Researcher: The target is a bacterial DUF2795 domain-containing protein: MATVNPIQVQKFLSGMDYPASKEEIVTHAQSQGADDKVMQTLQQLPDESFQTPADVSQAIGRIE

The starting nanobody, numbered sequentially, is: QVQLQESGGGLVQTGGSLRLSCKASGRTSSIQAMAWSRQAPGKQREFVASINTFNGSTYYSGSVKGRFTVSRDNAKETVYLQMNDLKPEDSAVYYCAANAEIPDYDEPRFRFYWGRGTQVTVSS

Structure prediction before any mutation:
Amino acid sequence: MATVNPIQVQKFLSGMDYPASKEEIVTHAQSQGADDKVMQTLQQLPDESFQTPADVSQAIGRIE
Amino acid sequence: QVQLQESGGGLVQTGGSLRLSCKASGRTSSIQAMAWSRQAPGKQREFVASINTFNGSTYYSGSVKGRFTVSRDNAKETVYLQMNDLKPEDSAVYYCAANAEIPDYDEPRFRFYWGRGTQVTVSS
């Protein structure tokens, strides 16, 4: 199974307004054309408000 | 600016069905995706389903996949959530959301708009 790296994910989160909730991140990525693999990874994020793009990337790194 | 109005909530028995509607008004041409989220008492709001306004692609949370269907009527600026095989754990306030592009001459920027919510109660 191919892994999703945080840099690839961040291209689908461009233009987001932070702080952002998990559900806002998931919805935004879907609007930007993210595939099922990226979407599944984002759904595994903790249910919290993320203050910066770096916080999201760190959380994604813990999923792998 | 985008305004969202949910409707269709109510009381239903386990195994039943409901269809929620969310009508968008205002600058609806800027909407990139619409989504449904829900919040049960004492819990954080969670993602349910979303639909891309350009190509109609959909994504569902694992807890509702196969039971819920999100769809859109472009002519009416309305998104629907068909909820089948409802369970007590589906009881929540359901919120409609829209991710809309806002004008920026340097780069694309996006903002979320949220409805006021509609209550769904599933009894055993």

Modeller: All structures and effects described here are computed predictions, not measurements.

Researcher: Does S57A/Y59E/R111H damage the interface? The binder's S57, in CDR2, hydrogen-bonds to target Q30, Y59 lies against target M39 and Q43, and R111, in CDR3, grazes target D17.

Modeller: Yes, binding likely suffers, so the starting design remains the baseline. No reliable pose emerges. Losing the serine hydroxyl or putting a charge beside M39 could hurt, but the effects cannot be separated.

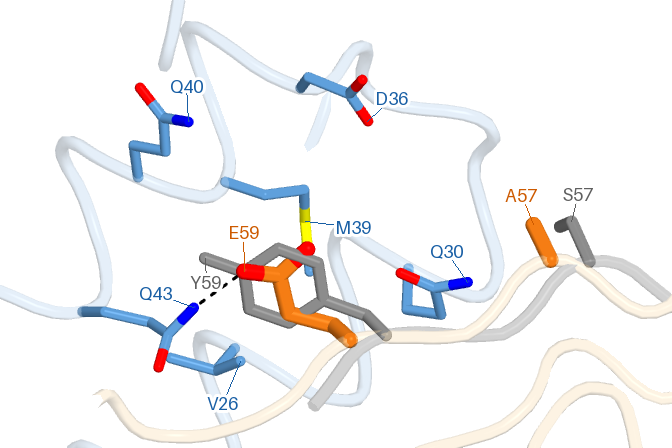
Y59E and S57A near target Q30, M39 and Q43, with old side chains gray, new ones orange and target residues blue. Dashes in these pictures mark polar contacts in a single prediction; the text counts only contacts that most of the models share.

Researcher: Does S50L/Y59F/F112M give better affinity? S50, in CDR2, brushes target T27 and Q30, Y59 meets M39 and Q43, and F112, in CDR3, rests on target E24, T27 and H28.

Modeller: No, predicted affinity is poorer, and the binder's placement becomes uncertain. Leucine might crowd position 50, though any of the replacements could be responsible.

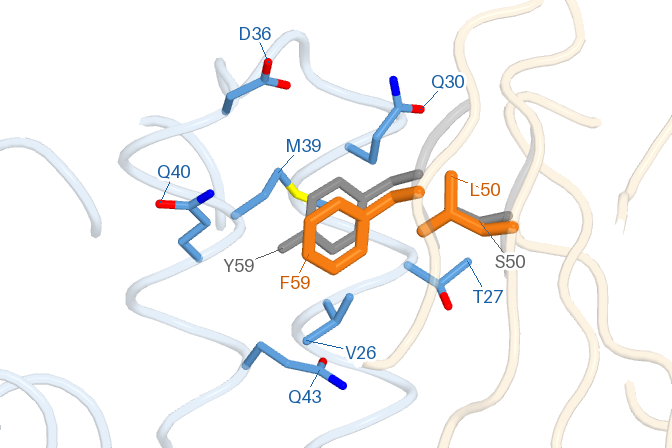
Y59F and S50L near target T27, Q30, M39 and Q43.

Researcher: Is Q32W a gain or a loss for binding? This CDR1 glutamine only skims target S31.

Modeller: A predicted gain, and it becomes the baseline. Tryptophan lies against target S31 and Q32, while binder S50 settles onto target Q30. The broad ring probably covers a helix end that glutamine left exposed.

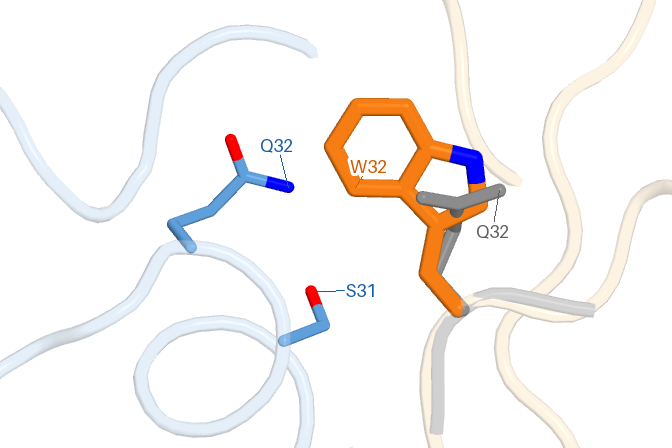
Q32W beside target S31 and Q32.

Researcher: Estimate whether F112K improves, impairs or maintains binding. It removes the ring covering target E24, T27 and H28.

Modeller: It likely impairs binding severely, leaving no dependable pose. Although E24 offers an opposite charge, partly burying lysine may cost more than that pairing returns.

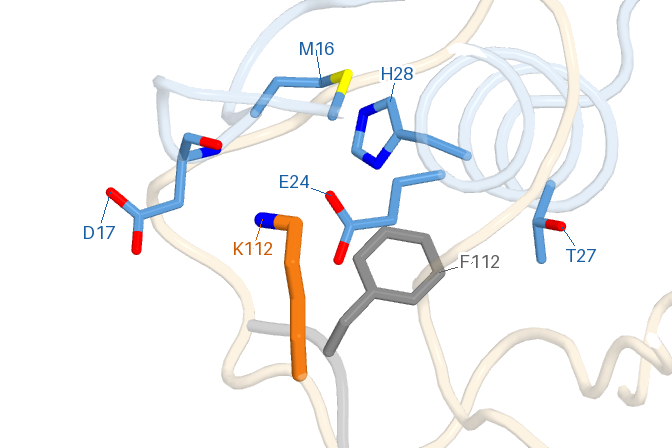
F112K overlaid on the baseline pose, near target E24, T27 and H28.

Researcher: Would T58L bind more weakly or more strongly? This CDR2 threonine has only slight contact with target Q30.

Modeller: Probably neither; predicted binding is roughly equal, and T58 stays. Leucine is just as peripheral, which may explain the tolerance. Binder S57 loses a hydrogen bond to Q30 without evident cost.

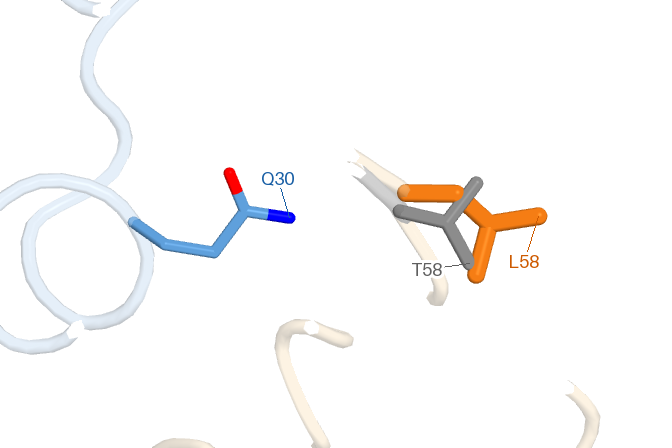
T58L near target Q30.

Researcher: How does Y59R affect the thermodynamic favourability of binding? The tyrosine sits against target M39 and Q43.

Modeller: It goes down sharply in the prediction, with no trustworthy pose. A charged, flexible arginine is presumably a poor substitute for a neutral ring against methionine.

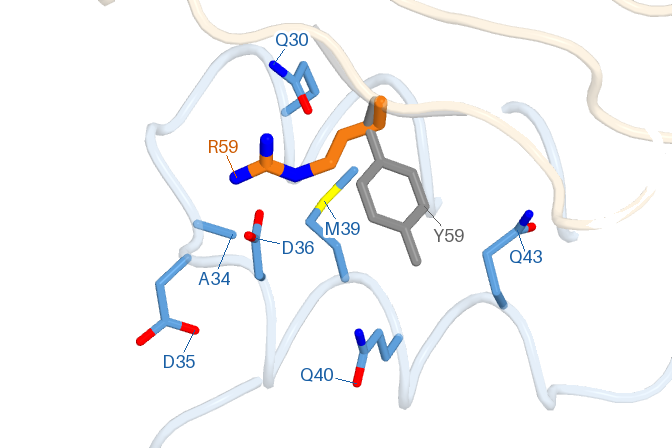
Y59R overlaid on the baseline pose, near target D36, M39 and Q43.

Researcher: Does W32L harm the interface? The binder's tryptophan covers target S31 and Q32.

Modeller: Yes, binding likely suffers, so W32 stays. Leucine reaches only S31, and binder F110 also loses touch with target Q32. At target Q30, S50 trades packing for a hydrogen bond and S57 loses one. Position 32 seems to need breadth as well as hydrophobicity.

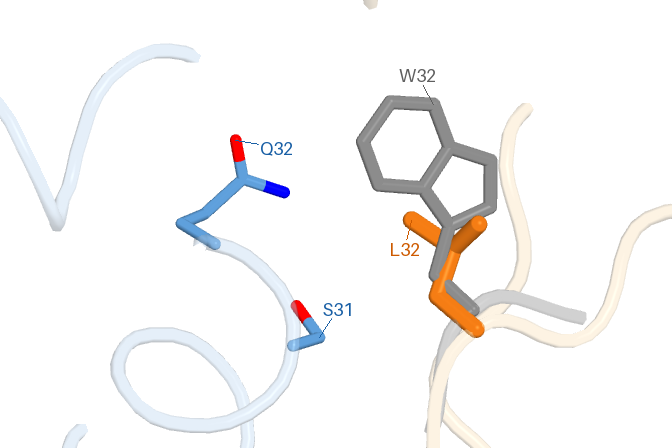
W32L beside target S31 and Q32.

Researcher: Does S50A/F110M/R111S beat the baseline's affinity? S50 leans on target Q30 and R111 grazes D17. F110, in CDR3, touches target G15, H28 and Q32, and forms a backbone hydrogen bond with G15.

Modeller: No, predicted affinity is far poorer, and the pose is unresolved. Losing the F110 ring might loosen the loop, but the lost hydroxyl and positive charge are also suspects.

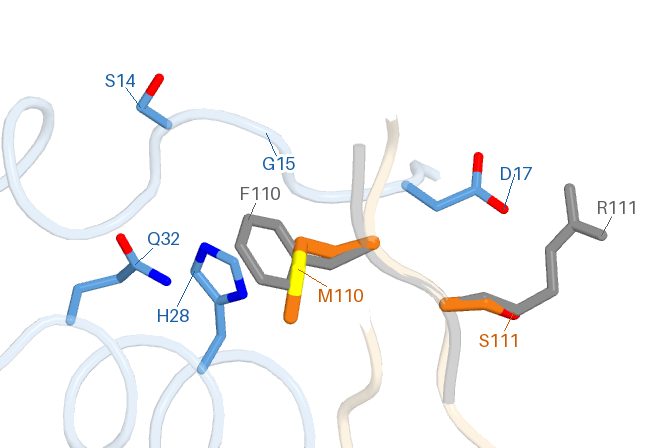
F110M and R111S overlaid on the baseline pose, near target G15, D17, H28 and Q32.

Researcher: Is A35M/S50T/R109K a gain or a loss? A35, in CDR1, touches target T27, S50 touches Q30, and R109, in CDR3, skims target G15.

Modeller: Seemingly a wash for predicted binding, so the baseline stands. M35 spreads across target E23, E24 and T27, T50 meets T27 and Q30, and K109 still skims G15. Binder S37 gains a hydrogen bond to E23. The added contacts do not explain the flat result.

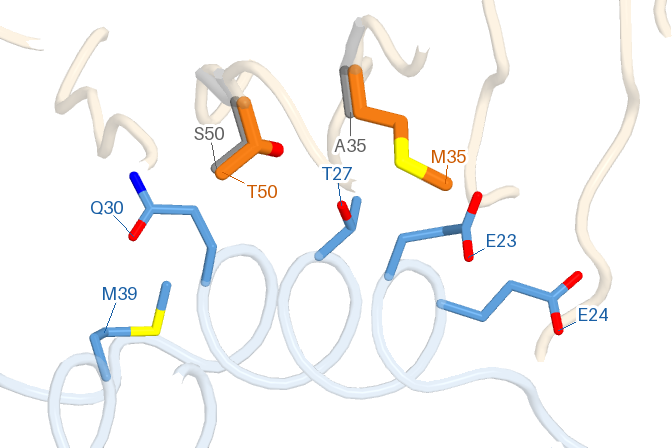
A35M and S50T near target E23, E24, T27 and Q30.

Researcher: What do you estimate for N99V? This CDR3 asparagine hydrogen-bonds to target H28 and S31.

Modeller: It likely improves binding, and joins the baseline. Valine nestles against target T27 and S31, while binder S50 and the Y59 backbone gain hydrogen bonds to Q30. Compact nonpolar packing may be worth more here than polar bonds that compete with water.

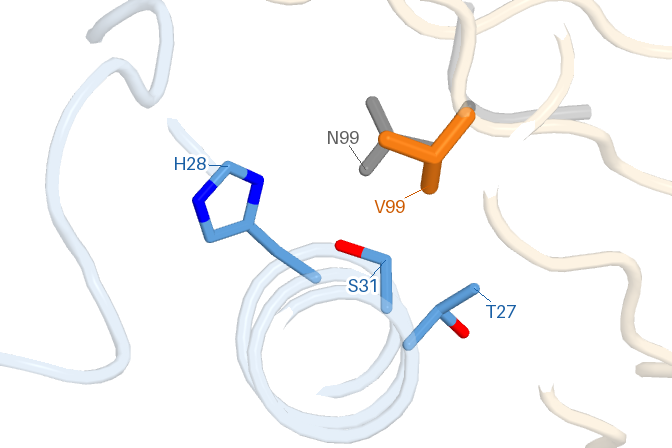
N99V near target T27, H28 and S31.

Researcher: Would A33S bind more weakly or more strongly? This CDR1 alanine sits against target Q30 and S31.

Modeller: Much more weakly, the prediction suggests. Serine keeps only the S31 contact, and binder Y59 loses its backbone bond to Q30 and its packing on target Q40. A hydroxyl may be costly in this snug spot, disturbing CDR2 as well.

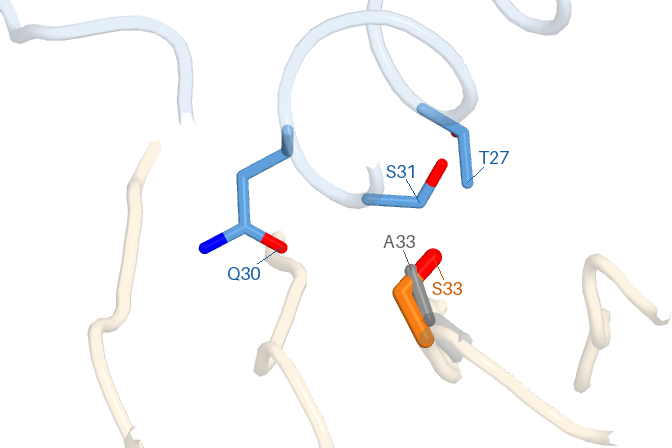
A33S near target T27, Q30 and S31.

Researcher: How does S50N/F110L/F112L affect the favourability of binding? S50 hydrogen-bonds to target Q30, F110 meets G15, H28 and Q32, and F112 covers E24, T27 and H28.

Modeller: Predicted favourability falls steeply, and no convincing pose remains. Both rings beside H28 disappear as position 50 grows, so the cause is ambiguous.

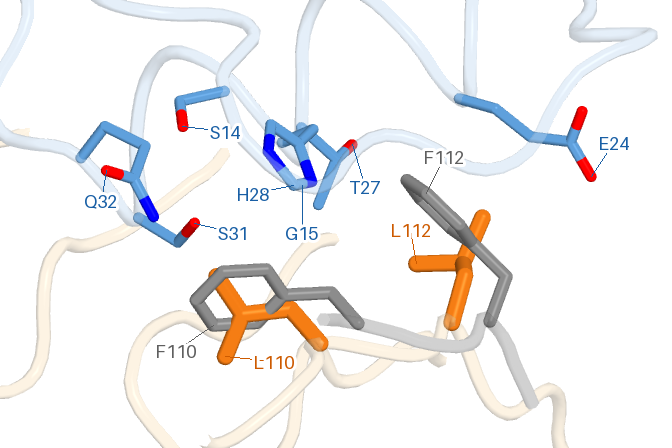
F110L and F112L near target G15, E24, T27, H28 and Q32.

Researcher: Does F112T damage the interface? The phenylalanine still spans target E24, T27 and H28.

Modeller: No, it likely benefits binding, and is carried forward. Threonine touches only E24, while binder V99 now reaches H28. A small, neutral side chain may let CDR3 settle closer. The ring is evidently dispensable with V99 present, though the earlier lysine variant still had N99.

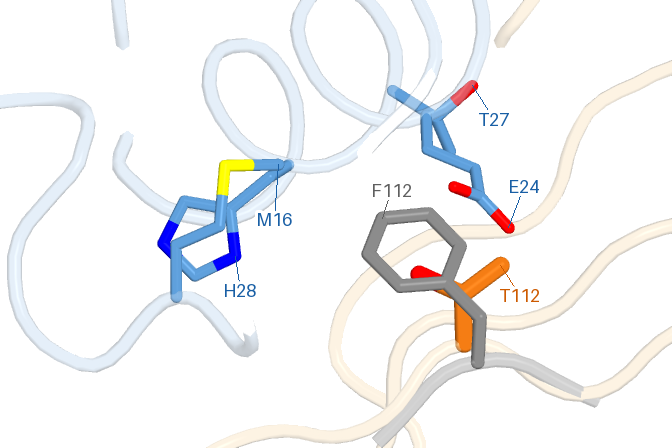
F112T near target E24, T27 and H28.

Researcher: Does R109S give better affinity? The arginine lightly touches target G15 and D17.

Modeller: No, predicted affinity is much poorer. Serine still grazes G15 but misses D17, and binder V99 slips off H28. Such light contacts hardly explain so large a loss. Attraction to D17 or support for the loop may matter, consistent with lysine being tolerated in an earlier combination.

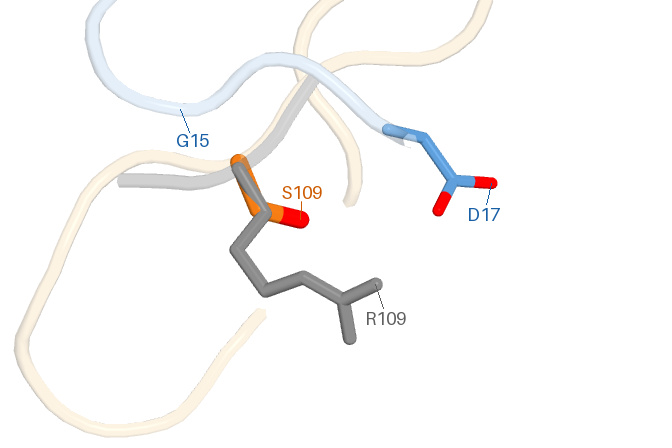
R109S near target G15 and D17.

Researcher: Is S50I a gain or a loss? The serine lies against target Q30 and hydrogen-bonds to it.

Modeller: A large predicted loss, with no credible pose. Isoleucine removes the hydroxyl and adds bulk. Only threonine, also small and hydroxyl-bearing, is tolerated here, although the other substitutes all come in combinations.

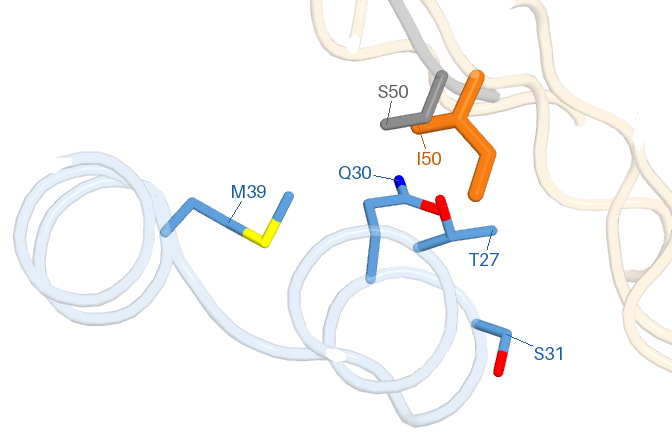
S50I near target T27, Q30 and S31.

Researcher: What do you estimate for Y59F/I102V/D104S? Y59 now touches target D36, M39, Q40 and Q43 and hydrogen-bonds to the Q40 backbone. I102 and D104, in CDR3, make no lasting target contact.

Modeller: It likely improves binding, and becomes the baseline. F59 keeps M39, Q40 and Q43 but gives up D36 and the hydrogen bond, so the ring appears sufficient. V102 and S104 remain off the interface. Removing D104's charge might help against this acidic target, but no replacement can be credited alone.

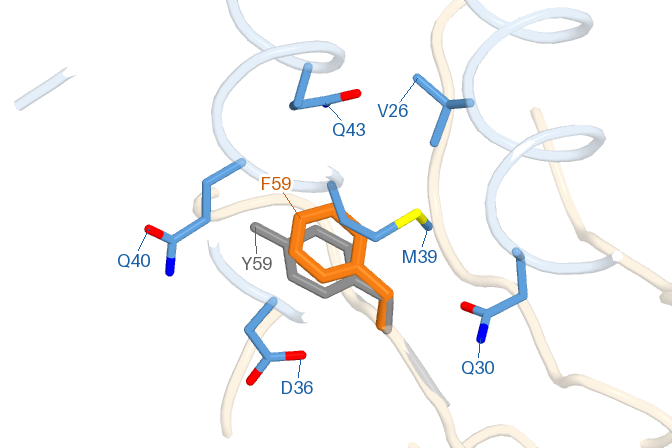
Y59F near target D36, M39, Q40 and Q43.

Researcher: Which design is best overall?

Modeller: The one carrying Q32W/Y59F/N99V/I102V/D104S/F112T, with a confidently modelled interface and far better predicted binding than the start: QVQLQESGGGLVQTGGSLRLSCKASGRTSSIWAMAWSRQAPGKQREFVASINTFNGSTFYSGSVKGRFTVSRDNAKETVYLQMNDLKPEDSAVYYCAAVAEVPSYDEPRFRTYWGRGTQVTVSS

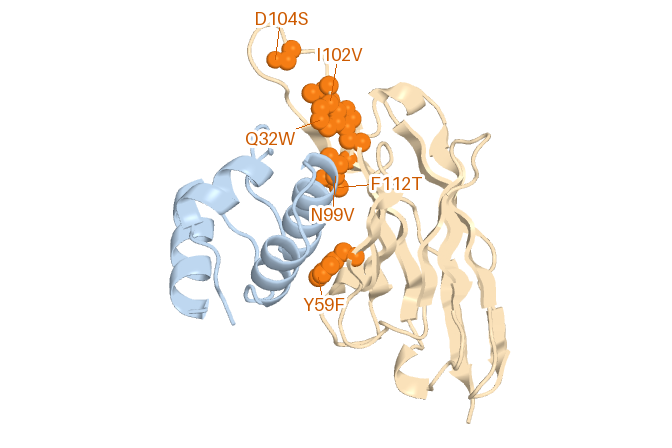
The final complex, with the target pale blue, the binder pale orange and side chains that differ from the start as orange spheres.

Researcher: What does this target want from a binder?

Modeller: The predictions favor close, mostly uncharged packing along the target helix from E23 to Q32. On the binder, that means a broad aromatic at 32, alanine at 33, valine at 99 and, alongside it, threonine at 112. A small hydroxyl side chain at 50 joins N52 and S57 in hydrogen-bonding to target Q30, and an aromatic at 59 covers target M39, Q40 and Q43.

They also favor keeping positive charge near target D17, where binder R109 lies close and R111 forms a salt bridge. Binder F110 anchors at target G15 and H28, though it is never changed alone. The unaltered framework residues Q44 to F47 and W114 hold target E23, E24, V26, Q43 and D47.

The replacements to avoid, as predicted, are charges at 59, lysine at 112, bulk at 50, leucine at 32, and serine at 33 or 109.